Client: The target is a phosphoribosyltransferase domain-containing protein from the Patescibacteria group.

Target sequence: MLEYFGLKICGLTRKLPLIPISKNTKIASFNILGDAELTEKVATELSKRLKKYKFDYLVGPEVKVVPLIHELATKLRHKKYVICRKSVKPYMASPTILKPLSHFPKHVRPLVIDGADKEMLSGKKVVIVDDVVSTGVTIRMIKYLMDKIGAKVVATVAIIRQGEKQFDEIENFIYLAELPIFKETTI

Starting nanobody, numbered sequentially: QVQLQESGGGLVQAGGSLRLSCAASGRTSGIKAMGWFRQAPGKEREFVAAVFLSSGYTYNADSVKGRFTISRDNAKNTVSLQMNSLKPEDTAVYYCAASDAIHTYPDDDQYWGQGTQVTVSS

Computed backbone of the complex, before any changes:
Amino acid sequence: MLEYFGLKICGLTRKLPLIPISKNTKIASFNILGDAELTEKVATELSKRLKKYKFDYLVGPEVKVVPLIHELATKLRHKKYVICRKSVKPYMASPTILKPLSHFPKHVRPLVIDGADKEMLSGKKVVIVDDVVSTGVTIRMIKYLMDKIGAKVVATVAIIRQGEKQFDEIENFIYLAELPIFKETTI
Amino acid sequence: QVQLQESGGGLVQAGGSLRLSCAASGRTSGIKAMGWFRQAPGKEREFVAAVFLSSGYTYNADSVKGRFTISRDNAKNTVSLQMNSLKPEDTAVYYCAASDAIHTYPDDDQYWGQGTQVTVSS
């Protein structure tokens, strides 16, 4: 009953289930969680693409992309990376909170980093990492948070760019594949 | 176990139209999607369009979007490709493909037809 799209990426193939996003439109659902093999291959390819950039830290959102960021940091021989959380956590001593801008969709959650991460990133060059970029809202929020704390974003990477329309204001945007939108047509 | 038979190829002037058809026969129970690839001389086989047989959802390559329309006829186990506003760069052998999924690359799990030549002259 499920319909699948075959994705070829980093020399591997994966069948992605179609998920409805509106009455007559479906997208292929990409989820990297639990896929150790693909995570390793994607991290290898992204590390190659990032060689031309000089930067200090990787930054990305929770949750699905965290294994990729970890693997990528290891391949780049980085000792630390930063994950933006969606809420203040009990372990945070001095959280910095970025609330979504008023014109963003209502479901968009805040981004939070602890003061130690803010201190580490301030004055540094960073690369933003996400798994799937569709509207670009998450990337824009992370960029705004980096601007607020004095970190400079030099590139943004993703596994997938998804959708027909993107907020394509992301400079130095690297992605490995695009996923189509499927529309119902008449016979 | 699955046989795909293409038809409808031929010679046409630039700006013209052609309609390709592909009929599937044999053990078709595992086929969930059908579509078209094409191969010009000296180039790799490239994706053109595909449709899911049950739902009717479609996907077209950017190079043919707005000009080609894929459709299905489940009663006849066929898919058709209506090709309008043809250009010389559309000249290729067109291959029908069938699979349990839509692929935009040639895959070992796909069944293939023999191909039908489409030639677009200027």

Consultant: All structures and outcomes here are computed predictions, with no experimental measurement behind them.

Client: What does F52I/Y57F do? In the binder's CDR2, Phe52 rests against target Glu3, Tyr4, Leu18 and Phe182, while Tyr57 lies along target residues 24–26 and 182–184.

Consultant: Predicted affinity falls sharply. Phe57 keeps the tyrosine's contacts, but Ile52 loses target Tyr4 and Phe182. A smaller, branched side chain probably cannot span those two rings, though the missing hydroxyl at 57 may also matter.

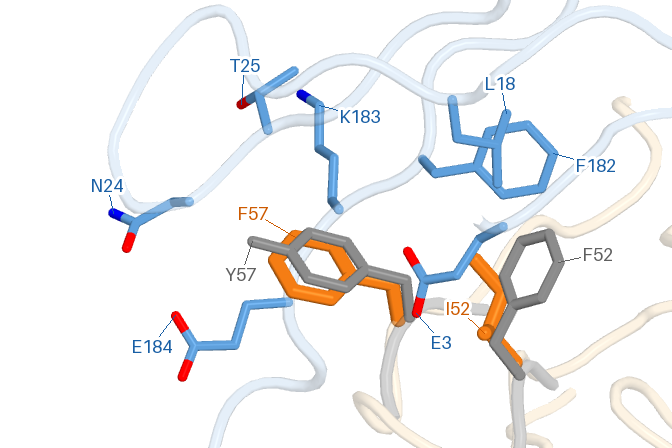
Y57F and F52I near target Glu3, Leu18 and Phe182, with old side chains gray, new ones orange and target residues blue. Here and below, any dashes link polar atoms that lie close in one sampled model; a bond that most other predictions lack is treated as absent in the text.

Client: And F52Y/A101I? Besides Phe52, that changes Ala101 in CDR3, which touches target Tyr4.

Consultant: It is inferior to the start by the score. Tyr52 keeps the ring contacts and hydrogen-bonds to target Tyr4's backbone. Ile101 reaches target Lys15, whose salt bridge with binder Asp100 disappears. Crowding, or the cost of burying a hydroxyl, could be responsible.

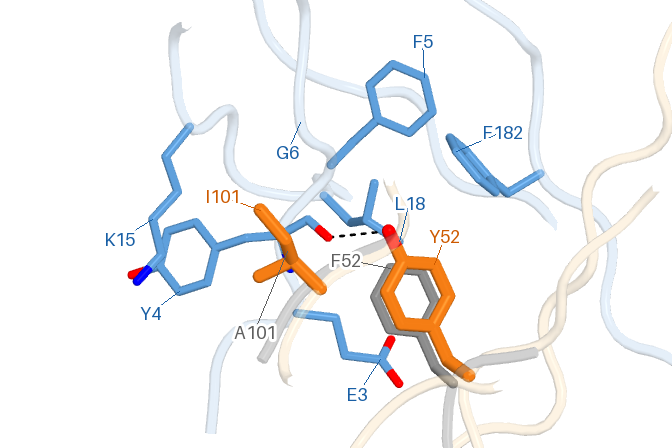
F52Y and A101I beside target Tyr4, Lys15 and Phe182.

Client: What about Y57S/A101V, replacing the broadly packed Tyr57 and the alanine against target Tyr4?

Consultant: That is expected to hurt. Val101 touches target Tyr4 and Lys15, but Ser57 only grazes the surface the ring covered, and binder Tyr105 loses target Gly6 and Leu7. New hydrogen bonds from binder Gly56 and Thr58 apparently cannot offset the lost packing.

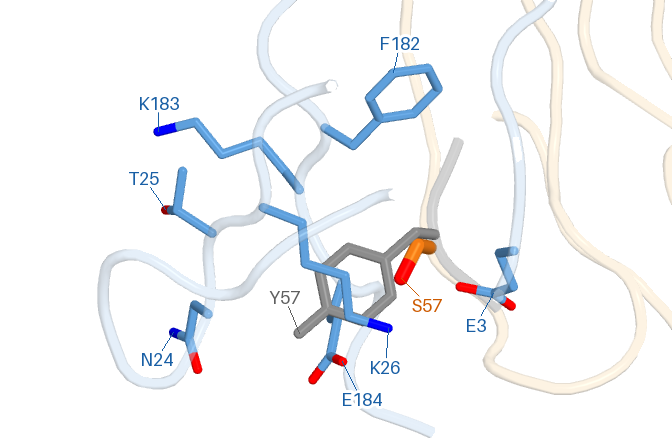
Y57S facing target Asn24, Lys26 and Phe182.

Client: In T58S/D100P, binder Thr58 pairs its backbone with target Lys183 and touches Thr185, while Asp100 has the salt bridge to target Lys15. How does it fare?

Consultant: Predicted affinity rises, making this mutant the running best. Ser58 keeps the backbone pairing and hydrogen-bonds to target Thr185, which also pairs with binder Gly56. Pro100 makes no lasting contact, so the salt bridge seems dispensable. The gain could come from those new bonds or from proline stiffening CDR3.

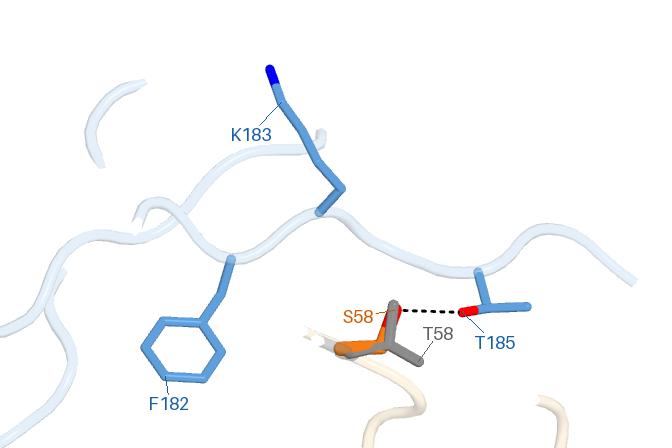
T58S alongside target Phe182, Lys183 and Thr185.

Client: On that background, what of S54R/I102S? Binder Ser54 has no stable partner. Ile102 forms backbone bonds with target Tyr4 and Gly6 and leans on Phe5 and Phe182.

Consultant: It is far inferior by the score, and the binder cannot be placed reliably. Serine offers less hydrophobic surface and arginine adds bulk and charge, but without dependable contacts neither can be singled out.

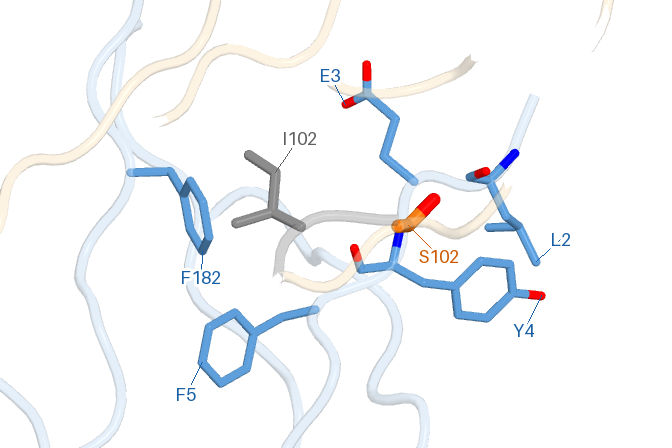
I102S overlaid on the earlier design's pose, near target Tyr4, Phe5 and Phe182.

Client: Y57V/S58Y/Y59V changes the binder stretch running along target residues 182–185, including Tyr59, which sits on target Pro180 and Phe182. What happens?

Consultant: Predicted affinity hardly moves, so the running best stays. Val57 holds only target Lys26 and Phe182, and binder Phe52 loses two contacts. Val59 keeps both partners, while Tyr58 retains the backbone pairing and lies against target Lys183 and Thr185. That added packing may balance the losses.

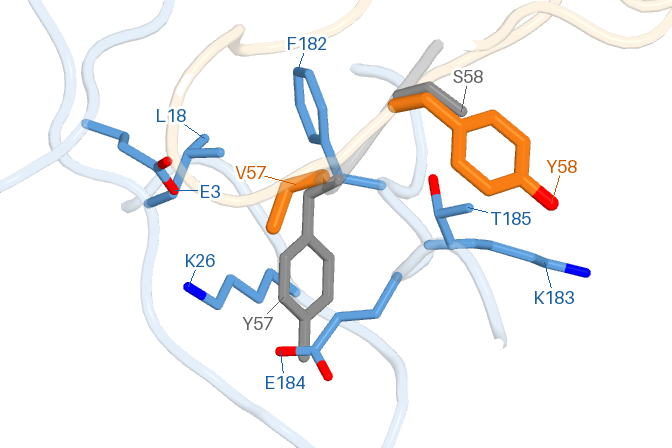
Y57V and S58Y near target Lys26, Phe182, Lys183 and Thr185.

Client: And Y57V/I102N? Both original side chains touch target Phe182.

Consultant: This is expected to hurt badly, and no trustworthy binding arrangement emerges. Val57 was tolerated in the previous mutant, so the trouble may be the polar Asn102, the absence of Tyr58, or thinning the cover on target Phe182 from two sides.

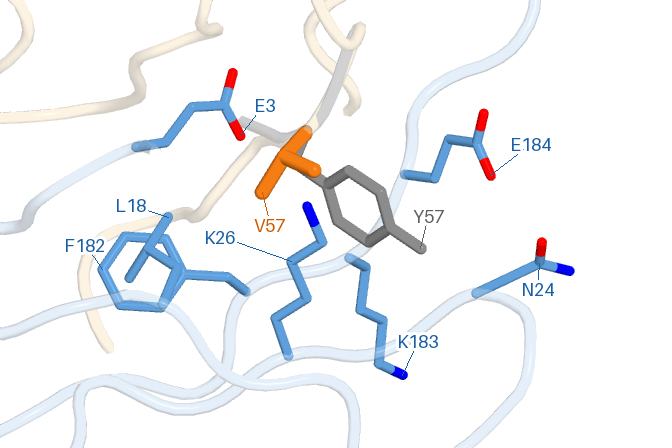
Y57V near target Asn24, Lys26 and Phe182.

Client: What about G56E/Y57D/Y59F? Binder Gly56 bonds to target Thr185 through its backbone, and the two tyrosines flank target Phe182.

Consultant: Predicted affinity falls steeply, leaving the binder's position uncertain. Two new acids near target Glu184 might be repelled, and glutamate may not suit the backbone shape glycine allows. Phe59 is the mildest change chemically, but its effect cannot be separated.

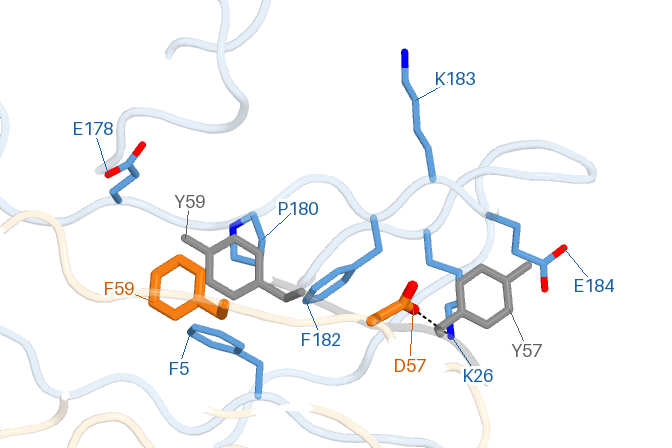
Y57D and Y59F near target Pro180, Phe182 and Glu184.

Client: How does F52Y/Y105W do? Phe52 spans target Tyr4 and Phe182, and CDR3's Tyr105 lies over target Gly6, Leu7 and Lys8.

Consultant: By the score it is greatly inferior, with no dependable model of the complex. Both replacements enlarge a ring already in contact, so crowding is plausible. Tyr52 has now appeared in two losing mutants, though never alone.

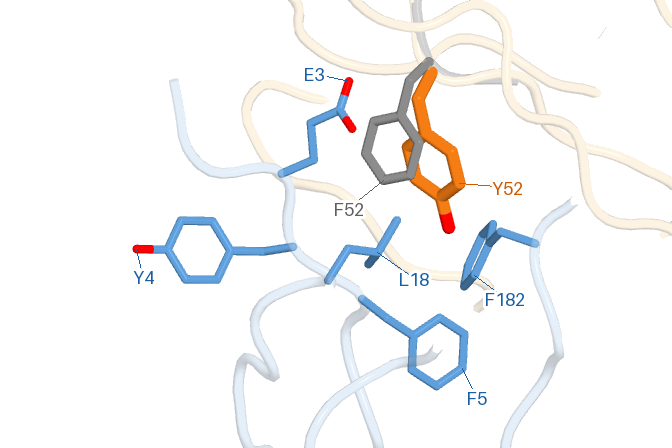
F52Y overlaid on the earlier design's pose, near target Tyr4, Leu18 and Phe182.

Client: Then Y59L/I102L? Tyr59 contacts target Pro180 and Phe182, and Ile102 contacts target Phe5 and Phe182.

Consultant: It is about level by the score and is not carried forward. Both leucines reproduce those contacts, and Leu102 keeps the backbone bonds to target Tyr4 and Gly6. Leucine's hydrophobic surface seems an adequate substitute at both positions.

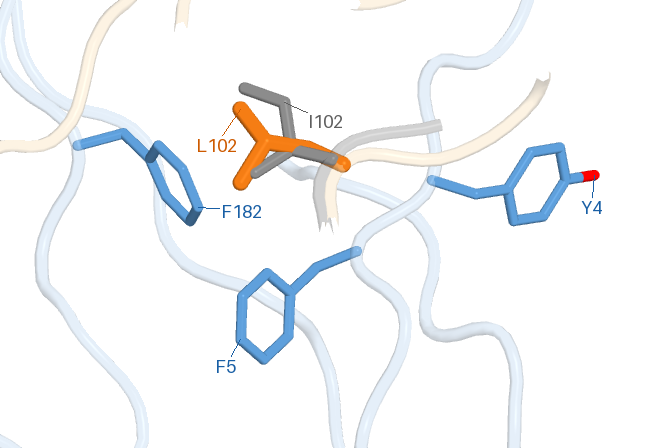
I102L against target Tyr4, Phe5 and Phe182.

Client: What comes of F52I/Y105N, replacing the binder rings on target Tyr4 and on target residues 6–8?

Consultant: A large fall in predicted affinity, with no reliable placement. Ile52 shed aromatic contacts in the first mutant and may do so again, while the short, polar Asn105 probably covers less of the target strand.

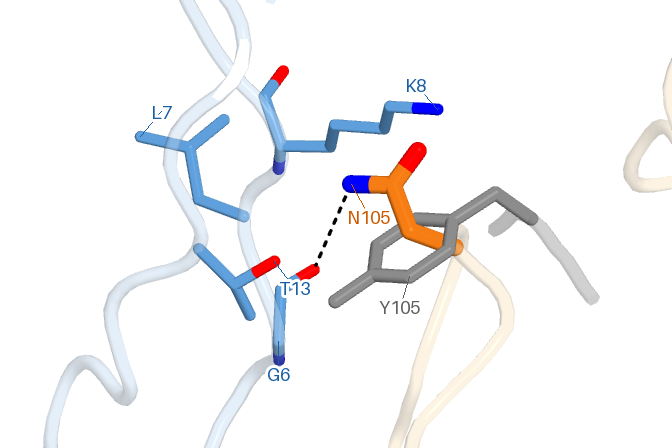
Y105N beside target Gly6, Leu7, Lys8 and Thr13.

Client: And S54D/S55R/D109V? Of these binder residues, only Ser55 has a consistent partner, a hydrogen bond to target Glu3.

Consultant: It is expected to hurt severely, and the docking becomes uncertain. Arginine might seem a good match for target Glu3, but it may be too long to replace serine's close bond, and Asp54 puts a like charge nearby. The part Val109 plays is unclear.

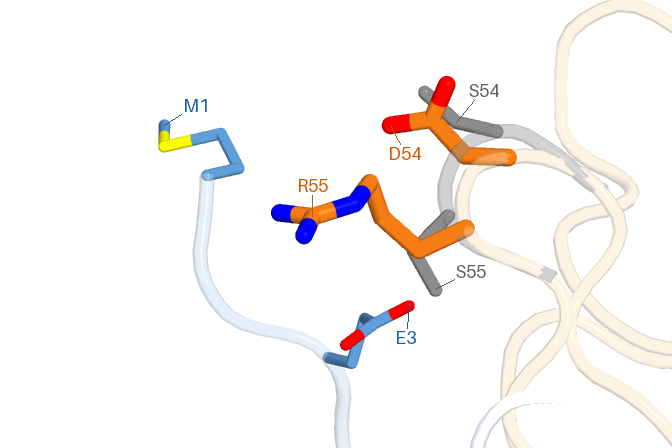
S55R and S54D near target Met1 and Glu3.

Client: What about S54R/A101V? Ser54 has no regular target contact, and Ala101 touches target Tyr4.

Consultant: This mutant is superior by the score and becomes the running best. Arg54 only brushes target Met1 and Glu3, Val101 still rests on Tyr4, and binder Ser58 loses its bond to target Thr185. The contacts explain little, although attraction to Glu3 or a snugger valine could contribute. Each replacement appeared earlier in a losing mutant, so its companions evidently matter.

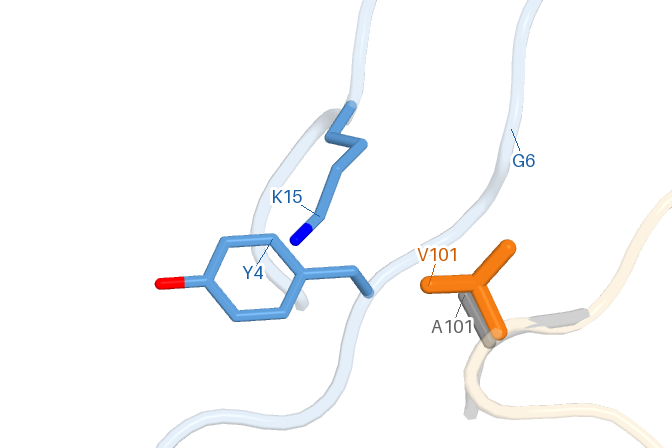
A101V beside target Tyr4, Gly6 and Lys15.

Client: From there, how is S58R/Y105K? Ser58 pairs with target Lys183's backbone, and Tyr105 covers target residues 6–8.

Consultant: It is expected to make little difference, and the running best stands. Arg58 preserves the pairing, which needs no particular side chain. Lys105 only skims target Lys8, but binder Pro106 gains a backbone hydrogen bond to that residue and Val101 reaches target Phe5, perhaps compensating.

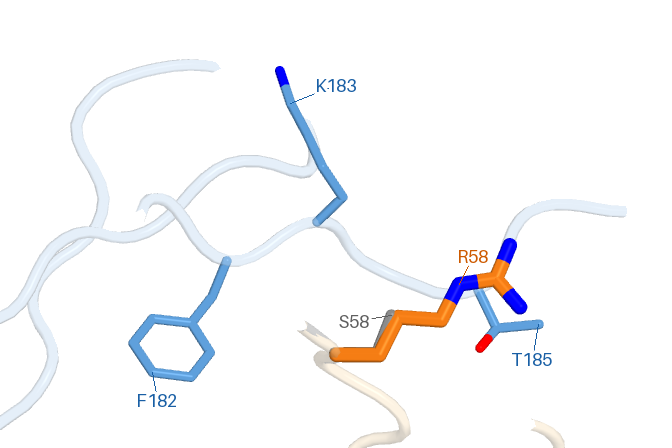
S58R alongside target Phe182, Lys183 and Thr185.

Client: And K32N/I102S/D107S? CDR1's Lys32 just grazes target Met1, and binder Asp107 has no steady partner. Ile102 bonds to target Tyr4 and Gly6 and touches Phe5 and Phe182.

Consultant: Predicted affinity rises, giving a new running best. Asn32 and Ser107 make no lasting contacts. Ser102 gives up the hydrophobic packing but keeps both backbone bonds, while binder Tyr59 and Val101 gain target Phe5 and binder His103 gains target Gly6. Neighbours may be filling in for isoleucine. Ser102 and Arg54 fared poorly together before, so Val101 or the two accompanying replacements probably make the difference.

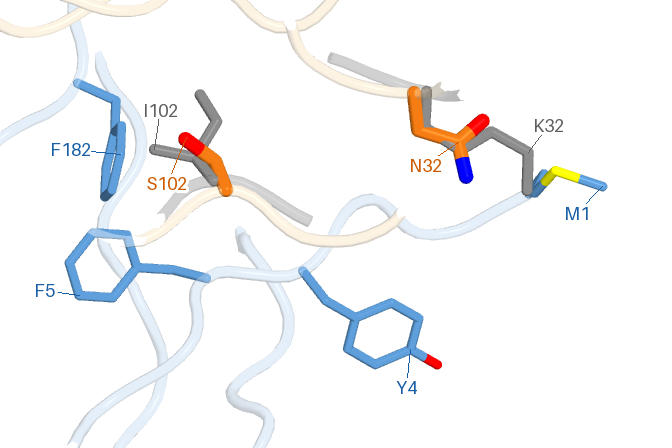
I102S and K32N near target Met1, Tyr4, Phe5 and Phe182.

Client: Which design is best overall?

Consultant: That one, carrying K32N/S54R/T58S/D100P/A101V/I102S/D107S. It is far superior to the start by the score, and its interface is modelled with confidence.

Its sequence: QVQLQESGGGLVQAGGSLRLSCAASGRTSGINAMGWFRQAPGKEREFVAAVFLRSGYSYNADSVKGRFTISRDNAKNTVSLQMNSLKPEDTAVYYCAASPVSHTYPSDDQYWGQGTQVTVSS

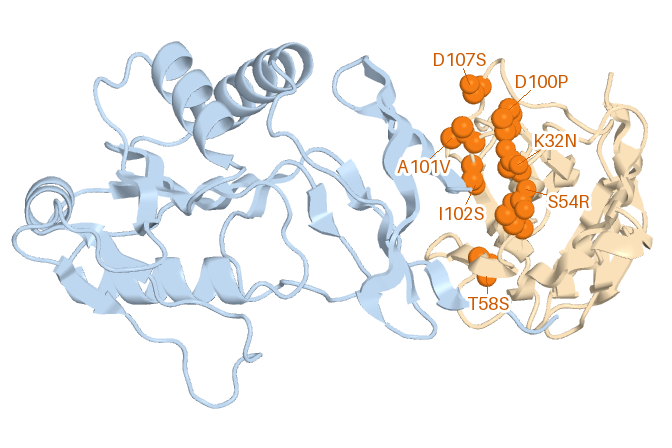
The whole final complex, with the target pale blue, the binder pale orange and side chains that differ from the start as orange spheres.

Client: So what does this target want from a binder?

Consultant: The predictions favor backbone pairing at two places: binder 102 with target Tyr4 and Gly6, and binder 56 and 58 with target Thr185 and Lys183. Position 58 accepts varied side chains, and 102 takes isoleucine, leucine or, with suitable neighbours, serine.

Around those bonds, they favor hydrophobic cover for target Tyr4, Phe5 and Phe182. That means phenylalanine at binder 52, tyrosine at 57, tyrosine or an aliphatic residue at 59, and valine at 101. Near target Glu3, the best design uses Ser55 and Arg54. Its Tyr105 covers target residues 6–8, although a mutant with lysine there holds level. A salt bridge to target Lys15 appears optional.

The predictions argue against replacing Phe52, shrinking Tyr57 without compensating packing, and putting acids at binder 54, 56 or 57. Every mutant combines several replacements, so these preferences are inferences that may depend on the surrounding sequence.